# Editing a helical minibinder against a Rhodococcus anti-sigma factor

Our target is an anti-sigma factor from Rhodococcus, possibly a single domain of it: MTRAITPEPNVDGDESAIELGVHADASQLSVTRAVAATLAAQEDFDIDSIADIRLAIDEACSRLIVRATPGARMVCRFVPSDTEIHVAVTTTTIDRAALDANGFGWHVLNALTDSVSTYQSEAADGVITTTIEFSKRKHGWDE

Our starting binder is this 63-residue miniprotein: MELTREERQIERDSRARPFDHYEERARENPGDPRIQRKAARVMEAARGGIEEVLEDERRARAR

Folding the sequences together gives this model.
Amino acid sequence: MTRAITPEPNVDGDESAIELGVHADASQLSVTRAVAATLAAQEDFDIDSIADIRLAIDEACSRLIVRATPGARMVCRFVPSDTEIHVAVTTTTIDRAALDANGFGWHVLNALTDSVSTYQSEAADGVITTTIEFSKRKHGWDE
Amino acid sequence: MELTREERQIERDSRARPFDHYEERARENPGDPRIQRKAARVMEAARGGIEEVLEDERRARAR
Repeated sequence: MTRAITPEPNVDGDESAIELGVHADASQLSVTRAVAATLAAQEDFDIDSIADIRLAIDEACSRLIVRATPGARMVCRFVPSDTEIHVAVTTTTIDRAALDANGFGWHVLNALTDSVSTYQSEAADGVITTTIEFSKRKHGWDE
Repeated sequence: MELTREERQIERDSRARPFDHYEERARENPGDPRIQRKAARVMEAARGGIEEVLEDERRARAR
């Protein structure tokens, strides 16, 4: 077994992470919602929290899709744990506008989740990668 | 770069869903103060987000 295997870069980086890759396109939102709801149900979130997670990923993806570069792929990364689920959505974007944390769309994410953050990096060639991430605690049904 | 008409529709739709969801939850649970407070918070944020998109749309037409 040992010497015949050529390593492939397909090892999960965050061990329990689940990744969904889709085109950054509104037609793919129903799939992202369905996957998020399924994973939240598998992690025993209550019905209200499952709805919150489903609505939150919809808002996060929508914010990225409207700024995505033509033909971009969007990756949704789900990291469940004993106390919460962490979700990160990443795509390449045409500008930094997706990071406007003071807009009402940002407030929608904050109202649905327990934390929201963004990260953006810019390569030397001007390609911008934008990530919106949020978390939902398993015991957050009353708030 | 300004959003297209289709892109504004995507943003309107993404705010309408949480508004509609929590409007229904509040209606179904009139005596539950936890649901009422949550619904009020989400609907206010969503309404503000919808109004923001509509205002940007009006400005784009005026140019």

Let's look at the site, which is mostly helical. The target offers an acidic stripe of Asp48, Asp52, Asp58 and Glu59, with basic Arg33 and Arg63 nearby and nonpolar surface at Leu55, Val66, Phe104, Val108 and Leu112. The binder's first helix runs along the stripe, and its second lies against the target's Val108 and Leu112.

Every structure and outcome here is a model's prediction, plausible but untested by experiment. We compare each variant with the baseline, meaning the best design so far.

## 1. L3F + R17M

We begin with L3F + R17M, and predicted binding worsens sharply. Binder Phe3 keeps the leucine's contact with target Val66 and adds target Arg67. Binder Met17 rests against the target's Arg33, Leu55 and Asp58, removing a positive charge near Arg33 but giving up the salt bridge to Asp58. That bridge may be the costly loss, though we cannot separate the edits. We keep neither.

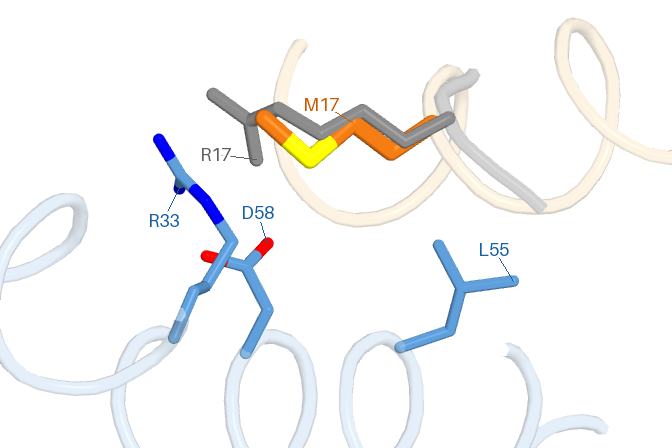
Here is R17M beside target Arg33, Leu55 and Asp58, with the old side chain gray, the new one orange and the target's residues blue. These views use one predicted model apiece and draw its polar contacts as dashes; the text goes by what most predictions agree on, which may be fewer bonds.

## 2. R25K + G49K

We would expect the R25K + G49K variant to bind far more weakly than the baseline. Binder Lys25 preserves the salt bridge to target Asp48 and adds contact with target Trp141. In the second helix, binder Lys49 reaches target Phe104, which the glycine only grazes, but brings a positive charge near target Arg63. Repulsion is a plausible cause, unproven in this pair. The baseline stays.

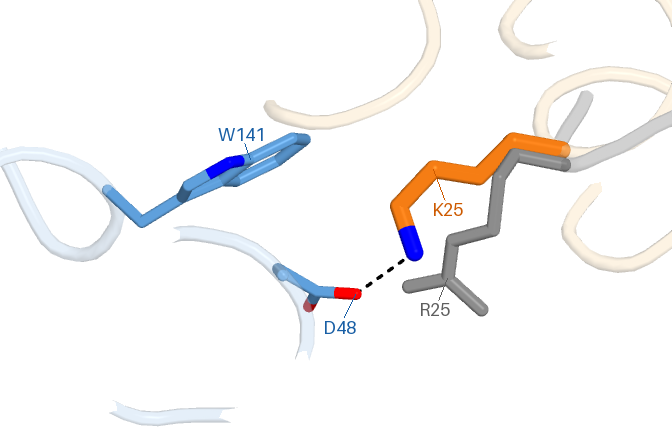
R25K is shown with target Asp48 and Trp141.

## 3. R34K

When R34K is introduced into the baseline, modelled binding holds steady. Arg34, in the binder's second helix, only brushes the target's Trp141 and Asp142. Lysine lies against Asp142 and hydrogen-bonds to its backbone. Contacts so near the end of the target chain may be worth little, and we leave the edit behind.

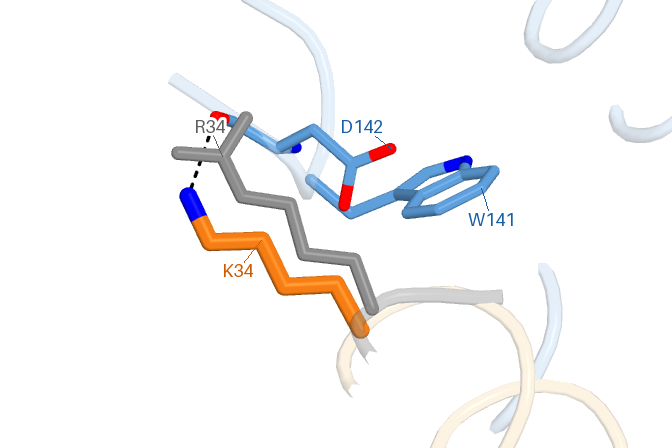
R34K appears beside target Trp141 and Asp142.

## 4. R15Q

Next is R15Q, probably indistinguishable from the baseline in predicted binding. Binder Arg15 forms a salt bridge with target Glu59 but sits near target Arg63. Glutamine hydrogen-bonds to Glu59 instead, and binder His21 loses touch with target Ala51. Giving up both an attraction and a repulsion may roughly cancel. The binder keeps Arg15.

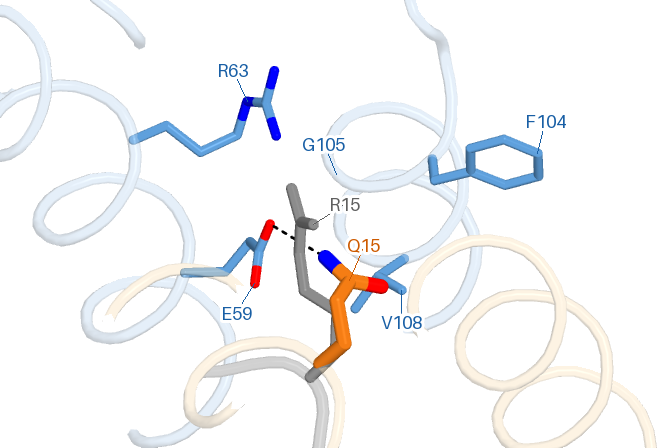
R15Q is drawn among target Glu59, Arg63, Phe104, Gly105 and Val108.

## 5. R17K + R34H

With R17K + R34H, the binder is predicted to grip the target less well. Binder Lys17 retains both the bridge to target Asp58 and the proximity to target Arg33, while binder His34 merely skims target Trp141. So little changes that the contacts don't explain the decline. Both edits are dropped.

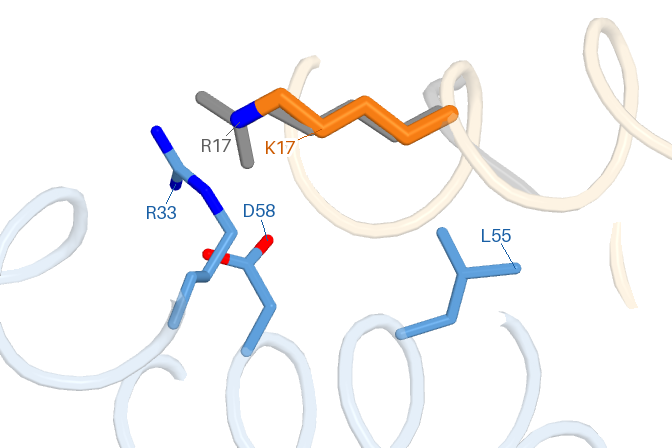
R17K is shown with target Arg33, Leu55 and Asp58.

## 6. E11D + Y22D

We turn to E11D + Y22D, and computed binding worsens greatly. In the baseline, binder Glu11 grazes target Val66, and binder Tyr22 hydrogen-bonds to target Asp52. The variant cannot be placed reliably on the target, so we have no new contacts to read. An aspartate facing the acidic stripe could be repelled, but that is conjecture. The baseline stands.

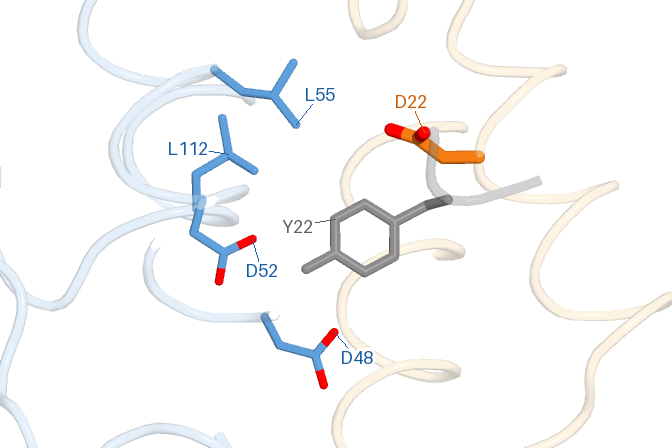
Y22D is laid onto the earlier design's pose, with target Asp48, Asp52, Leu55 and Leu112.

## 7. H21R + E52I

One would expect H21R + E52I to bind much more weakly than the baseline. Binder His21 rests on the target's Ala51 and Leu55; arginine keeps Leu55, leaves Ala51 and forms a salt bridge with target Asp48. Binder Ile52 makes fuller contact with target Phe104 than the glutamate does. Elsewhere, binder Met1 and Ser14 lose their packing on target Ile94 and Glu59, respectively. Perhaps the compact ring fits better than arginine, but either edit could be responsible, and neither is kept.

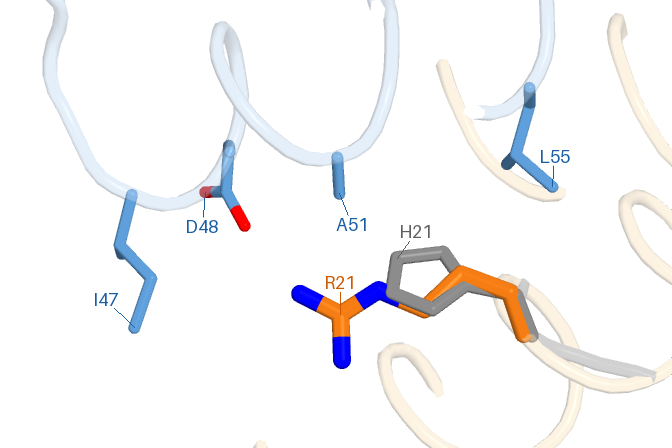
H21R appears with target Ile47, Asp48, Ala51 and Leu55.

## 8. Y22F

When Y22F goes into the baseline, predicted binding declines steeply. Notice that we remove only a hydroxyl. Binder Phe22 settles against target Leu112 but cannot hydrogen-bond to target Asp52. Other contacts rearrange: binder Glu11 gains a salt bridge to target Arg63, and binder Ala45 leaves target His107. Because this edit stands alone, it strongly suggests that the hydrogen bond helps seat the binder. We keep the tyrosine.

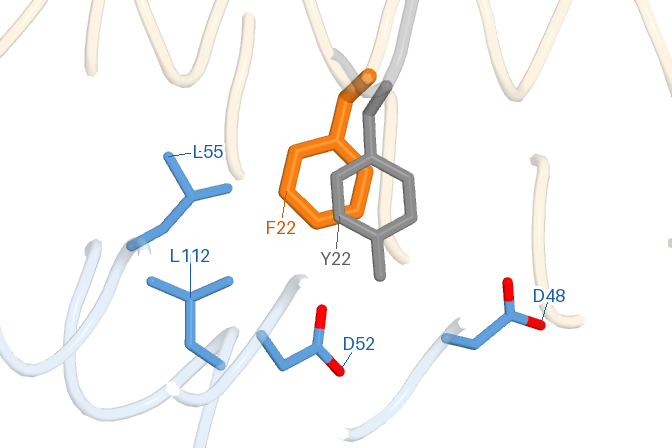
Y22F is shown among target Asp48, Asp52, Leu55 and Leu112.

## 9. E11P + H21Q

Now E11P + H21Q, predicted to be far looser than the baseline. No dependable bound arrangement emerges. Proline at binder position 11 could disrupt the first helix, since it lacks the backbone hydrogen that helices use for bonding. Glutamine might also replace binder His21 poorly against the target's Ala51 and Leu55. We cannot tell which matters, and discard both.

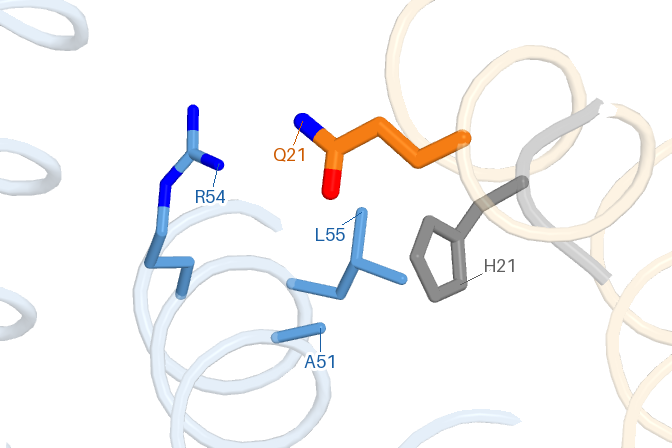
H21Q is drawn with target Ala51, Arg54 and Leu55.

## 10. E7Y

With E7Y, the binder's modelled grip is about the same. Glu7, early in the binder's first helix, leans on target Val66, and tyrosine does likewise, while binder Met1 loses target Ile94. The ring finds no new partner, which may be why it adds nothing. The glutamate stays.

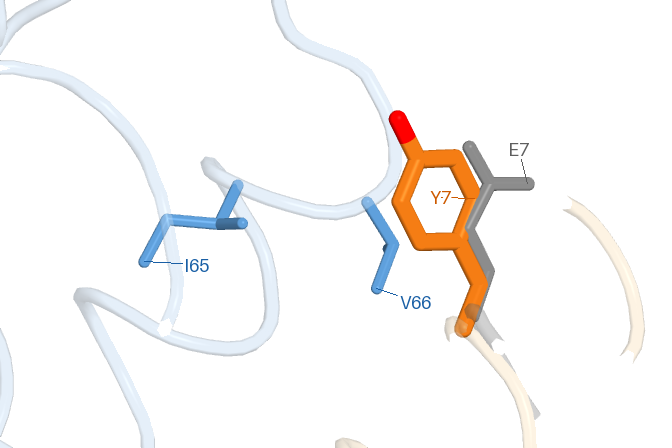
E7Y appears beside target Ile65 and Val66.

## 11. E7I + R41M

Here the edits are E7I + R41M, and predicted binding falls a long way. Binder Ile7 no longer holds target Val66, while binder Met41 sits against target Ala111, which the arginine hardly reaches. The whole binder shifts: its Phe19 meets target Leu55 and its His21 engages target Ile47 and Asp48, but its Ile10 leaves target Ala26 and Ser62. Unseating the start of the first helix probably hurts, whichever edit causes it. Neither goes forward.

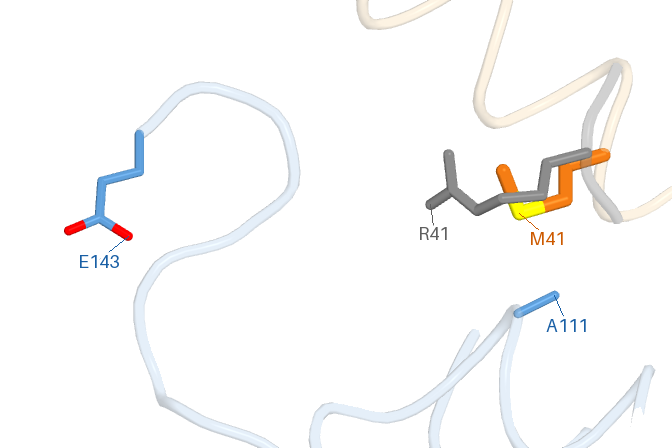
R41M is shown with target Ala111 and Glu143.

## 12. G48Y

We would expect G48Y to bind about as tightly as the baseline. Binder Gly48, in the second helix, has only a glancing contact with target Phe104, and tyrosine has an equally faint one with target His107. This position seems to lie at the rim, where bulk makes little difference. The baseline is unchanged.

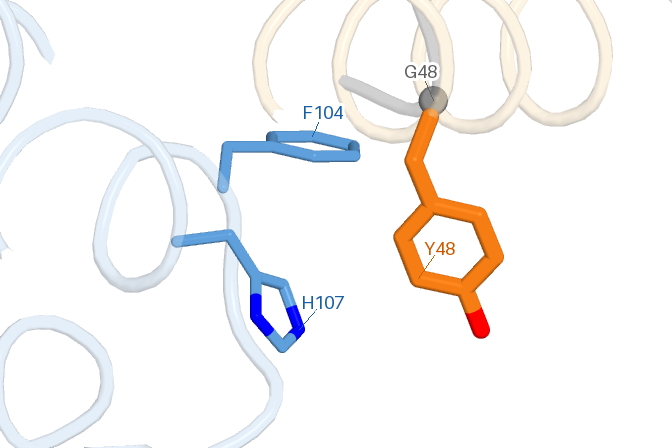
G48Y is drawn near target Phe104 and His107.

## 13. A46V

When A46V is introduced, computed binding declines. Binder Ala46 just brushes target Val108. Valine instead presses on target Phe104, and binder Arg15 now touches that ring too. The added contacts don't explain the loss, though valine's branched side chain generally suits a helix less well than alanine's methyl. We keep the alanine.

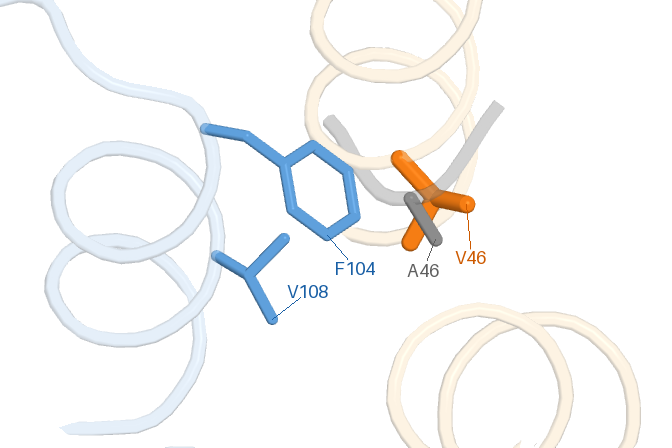
A46V appears with target Phe104 and Val108.

## 14. R5P + P18A

Next is R5P + P18A, predicted to be tighter than the baseline. Binder position 5 has no lasting target contact before or after. Binder Ala18 keeps the proline's contact with target Leu55 but loses target Val108. Nearby, binder Ser14 trades packing on target Glu59 for a hydrogen bond to its backbone, and binder Arg17 now lies against target Arg33.

Proline is usually comfortable at the start of a helix and disruptive in the middle, so the first helix may now be better formed. We cannot credit either edit alone, and both enter the new baseline.

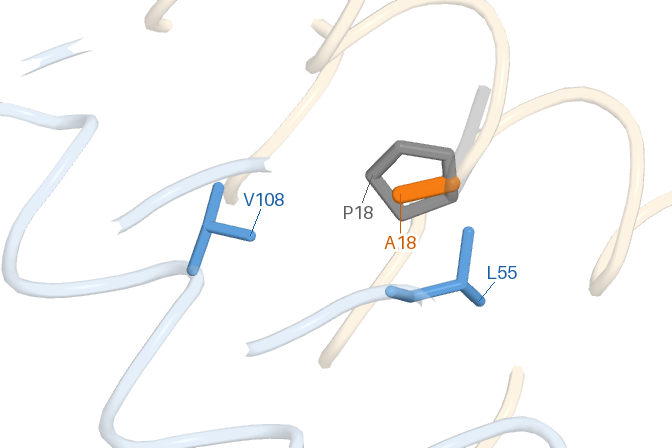
P18A is shown with target Leu55 and Val108.

## 15. E11L

With E11L, the binder is predicted to grip the target better. In the current baseline, binder Glu11 rests on target Val66. Leucine spreads across the target's Ser62, Arg63 and Val66. Binder Ser14 also gains a hydrogen bond to target Asp58, although binder Met1 loses target Ile94. A nonpolar side chain probably suits this patch because it can cover the valine and the arginine's hydrocarbon stem without burying a charge. E11L joins the baseline.

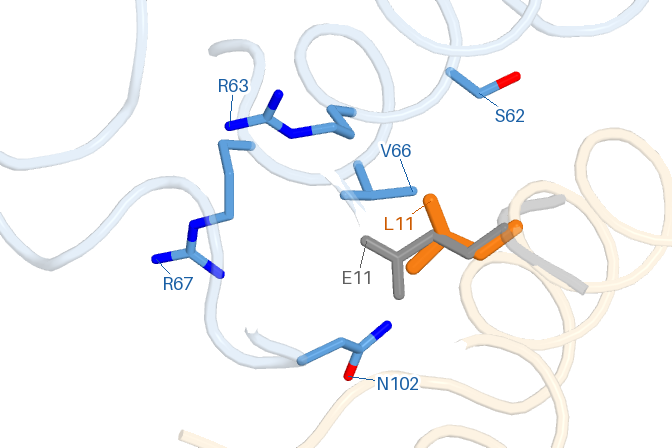
E11L is drawn among target Ser62, Arg63, Val66, Arg67 and Asn102.

## 16. S14A + R41K

We turn to S14A + R41K, and modelled binding holds. Binder Ala14 gives up the serine's hydrogen bonds to the target's Asp58 and Glu59 and simply touches Asp58. Binder Lys41 meets target Ala111 more fully than arginine does. Either those hydrogen bonds contribute little, or the edits offset each other. We adopt neither.

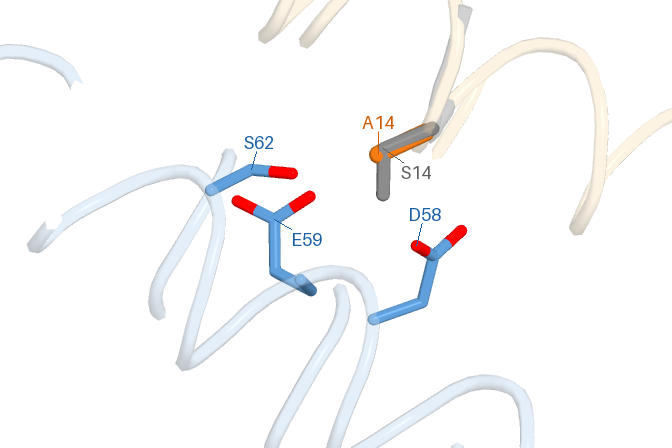
S14A appears with target Asp58, Glu59 and Ser62.

## 17. G49A

One would expect G49A to bind about as tightly as the baseline. Binder Ala49 turns a faint contact with target Phe104 into real packing, and binder Glu52 reaches target Gly103. There appears to be room for a methyl group but little reward for it, so the glycine remains.

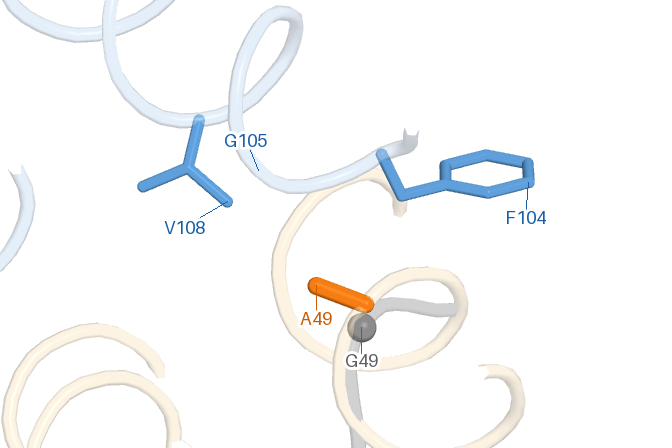
G49A is shown beside target Phe104, Gly105 and Val108.

## What this target wants from a binder

The best design carries R5P + P18A + E11L. Its interface is modelled with confidence, and it is predicted to bind far better than the starting design.

Here is its sequence: MELTPEERQILRDSRARAFDHYEERARENPGDPRIQRKAARVMEAARGGIEEVLEDERRARAR

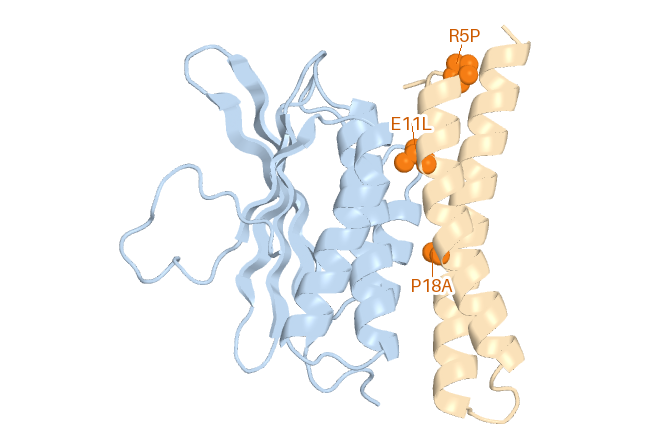
The whole final complex is shown with the target pale blue, the binder pale orange and the side chains that differ from the start as orange spheres.

The predictions favor a first helix that matches the target's chemistry along its length. Near target Val66, that means nonpolar side chains: binder Ile10 and Leu11, with the leucine supported by a single edit. Over target Leu55, the best design places Ala18 and His21.

Along the acidic stripe, they favor hydrogen-bond donors and positive charges. The clearest case is the hydroxyl of binder Tyr22, directed at target Asp52. Binder Arg15, Arg17, Arg25 and Lys38 pair with target Glu59, Asp58, Asp48 and Asp52, respectively, although glutamine serves about as well at binder position 15. On the second helix, the binder's small Val42 and Ala45 cover the target's His107, Val108, Ala111 and Leu112.

The predictions argue against removing the tyrosine's hydroxyl or putting valine at binder position 46. Less certainly, because the evidence comes from paired edits, they discourage proline in the middle of the first helix, replacing binder Arg17 or His21, and adding positive charge near target Arg63. And extra contact alone is not enough: none of the edits that put a larger side chain against target Phe104 improves predicted binding.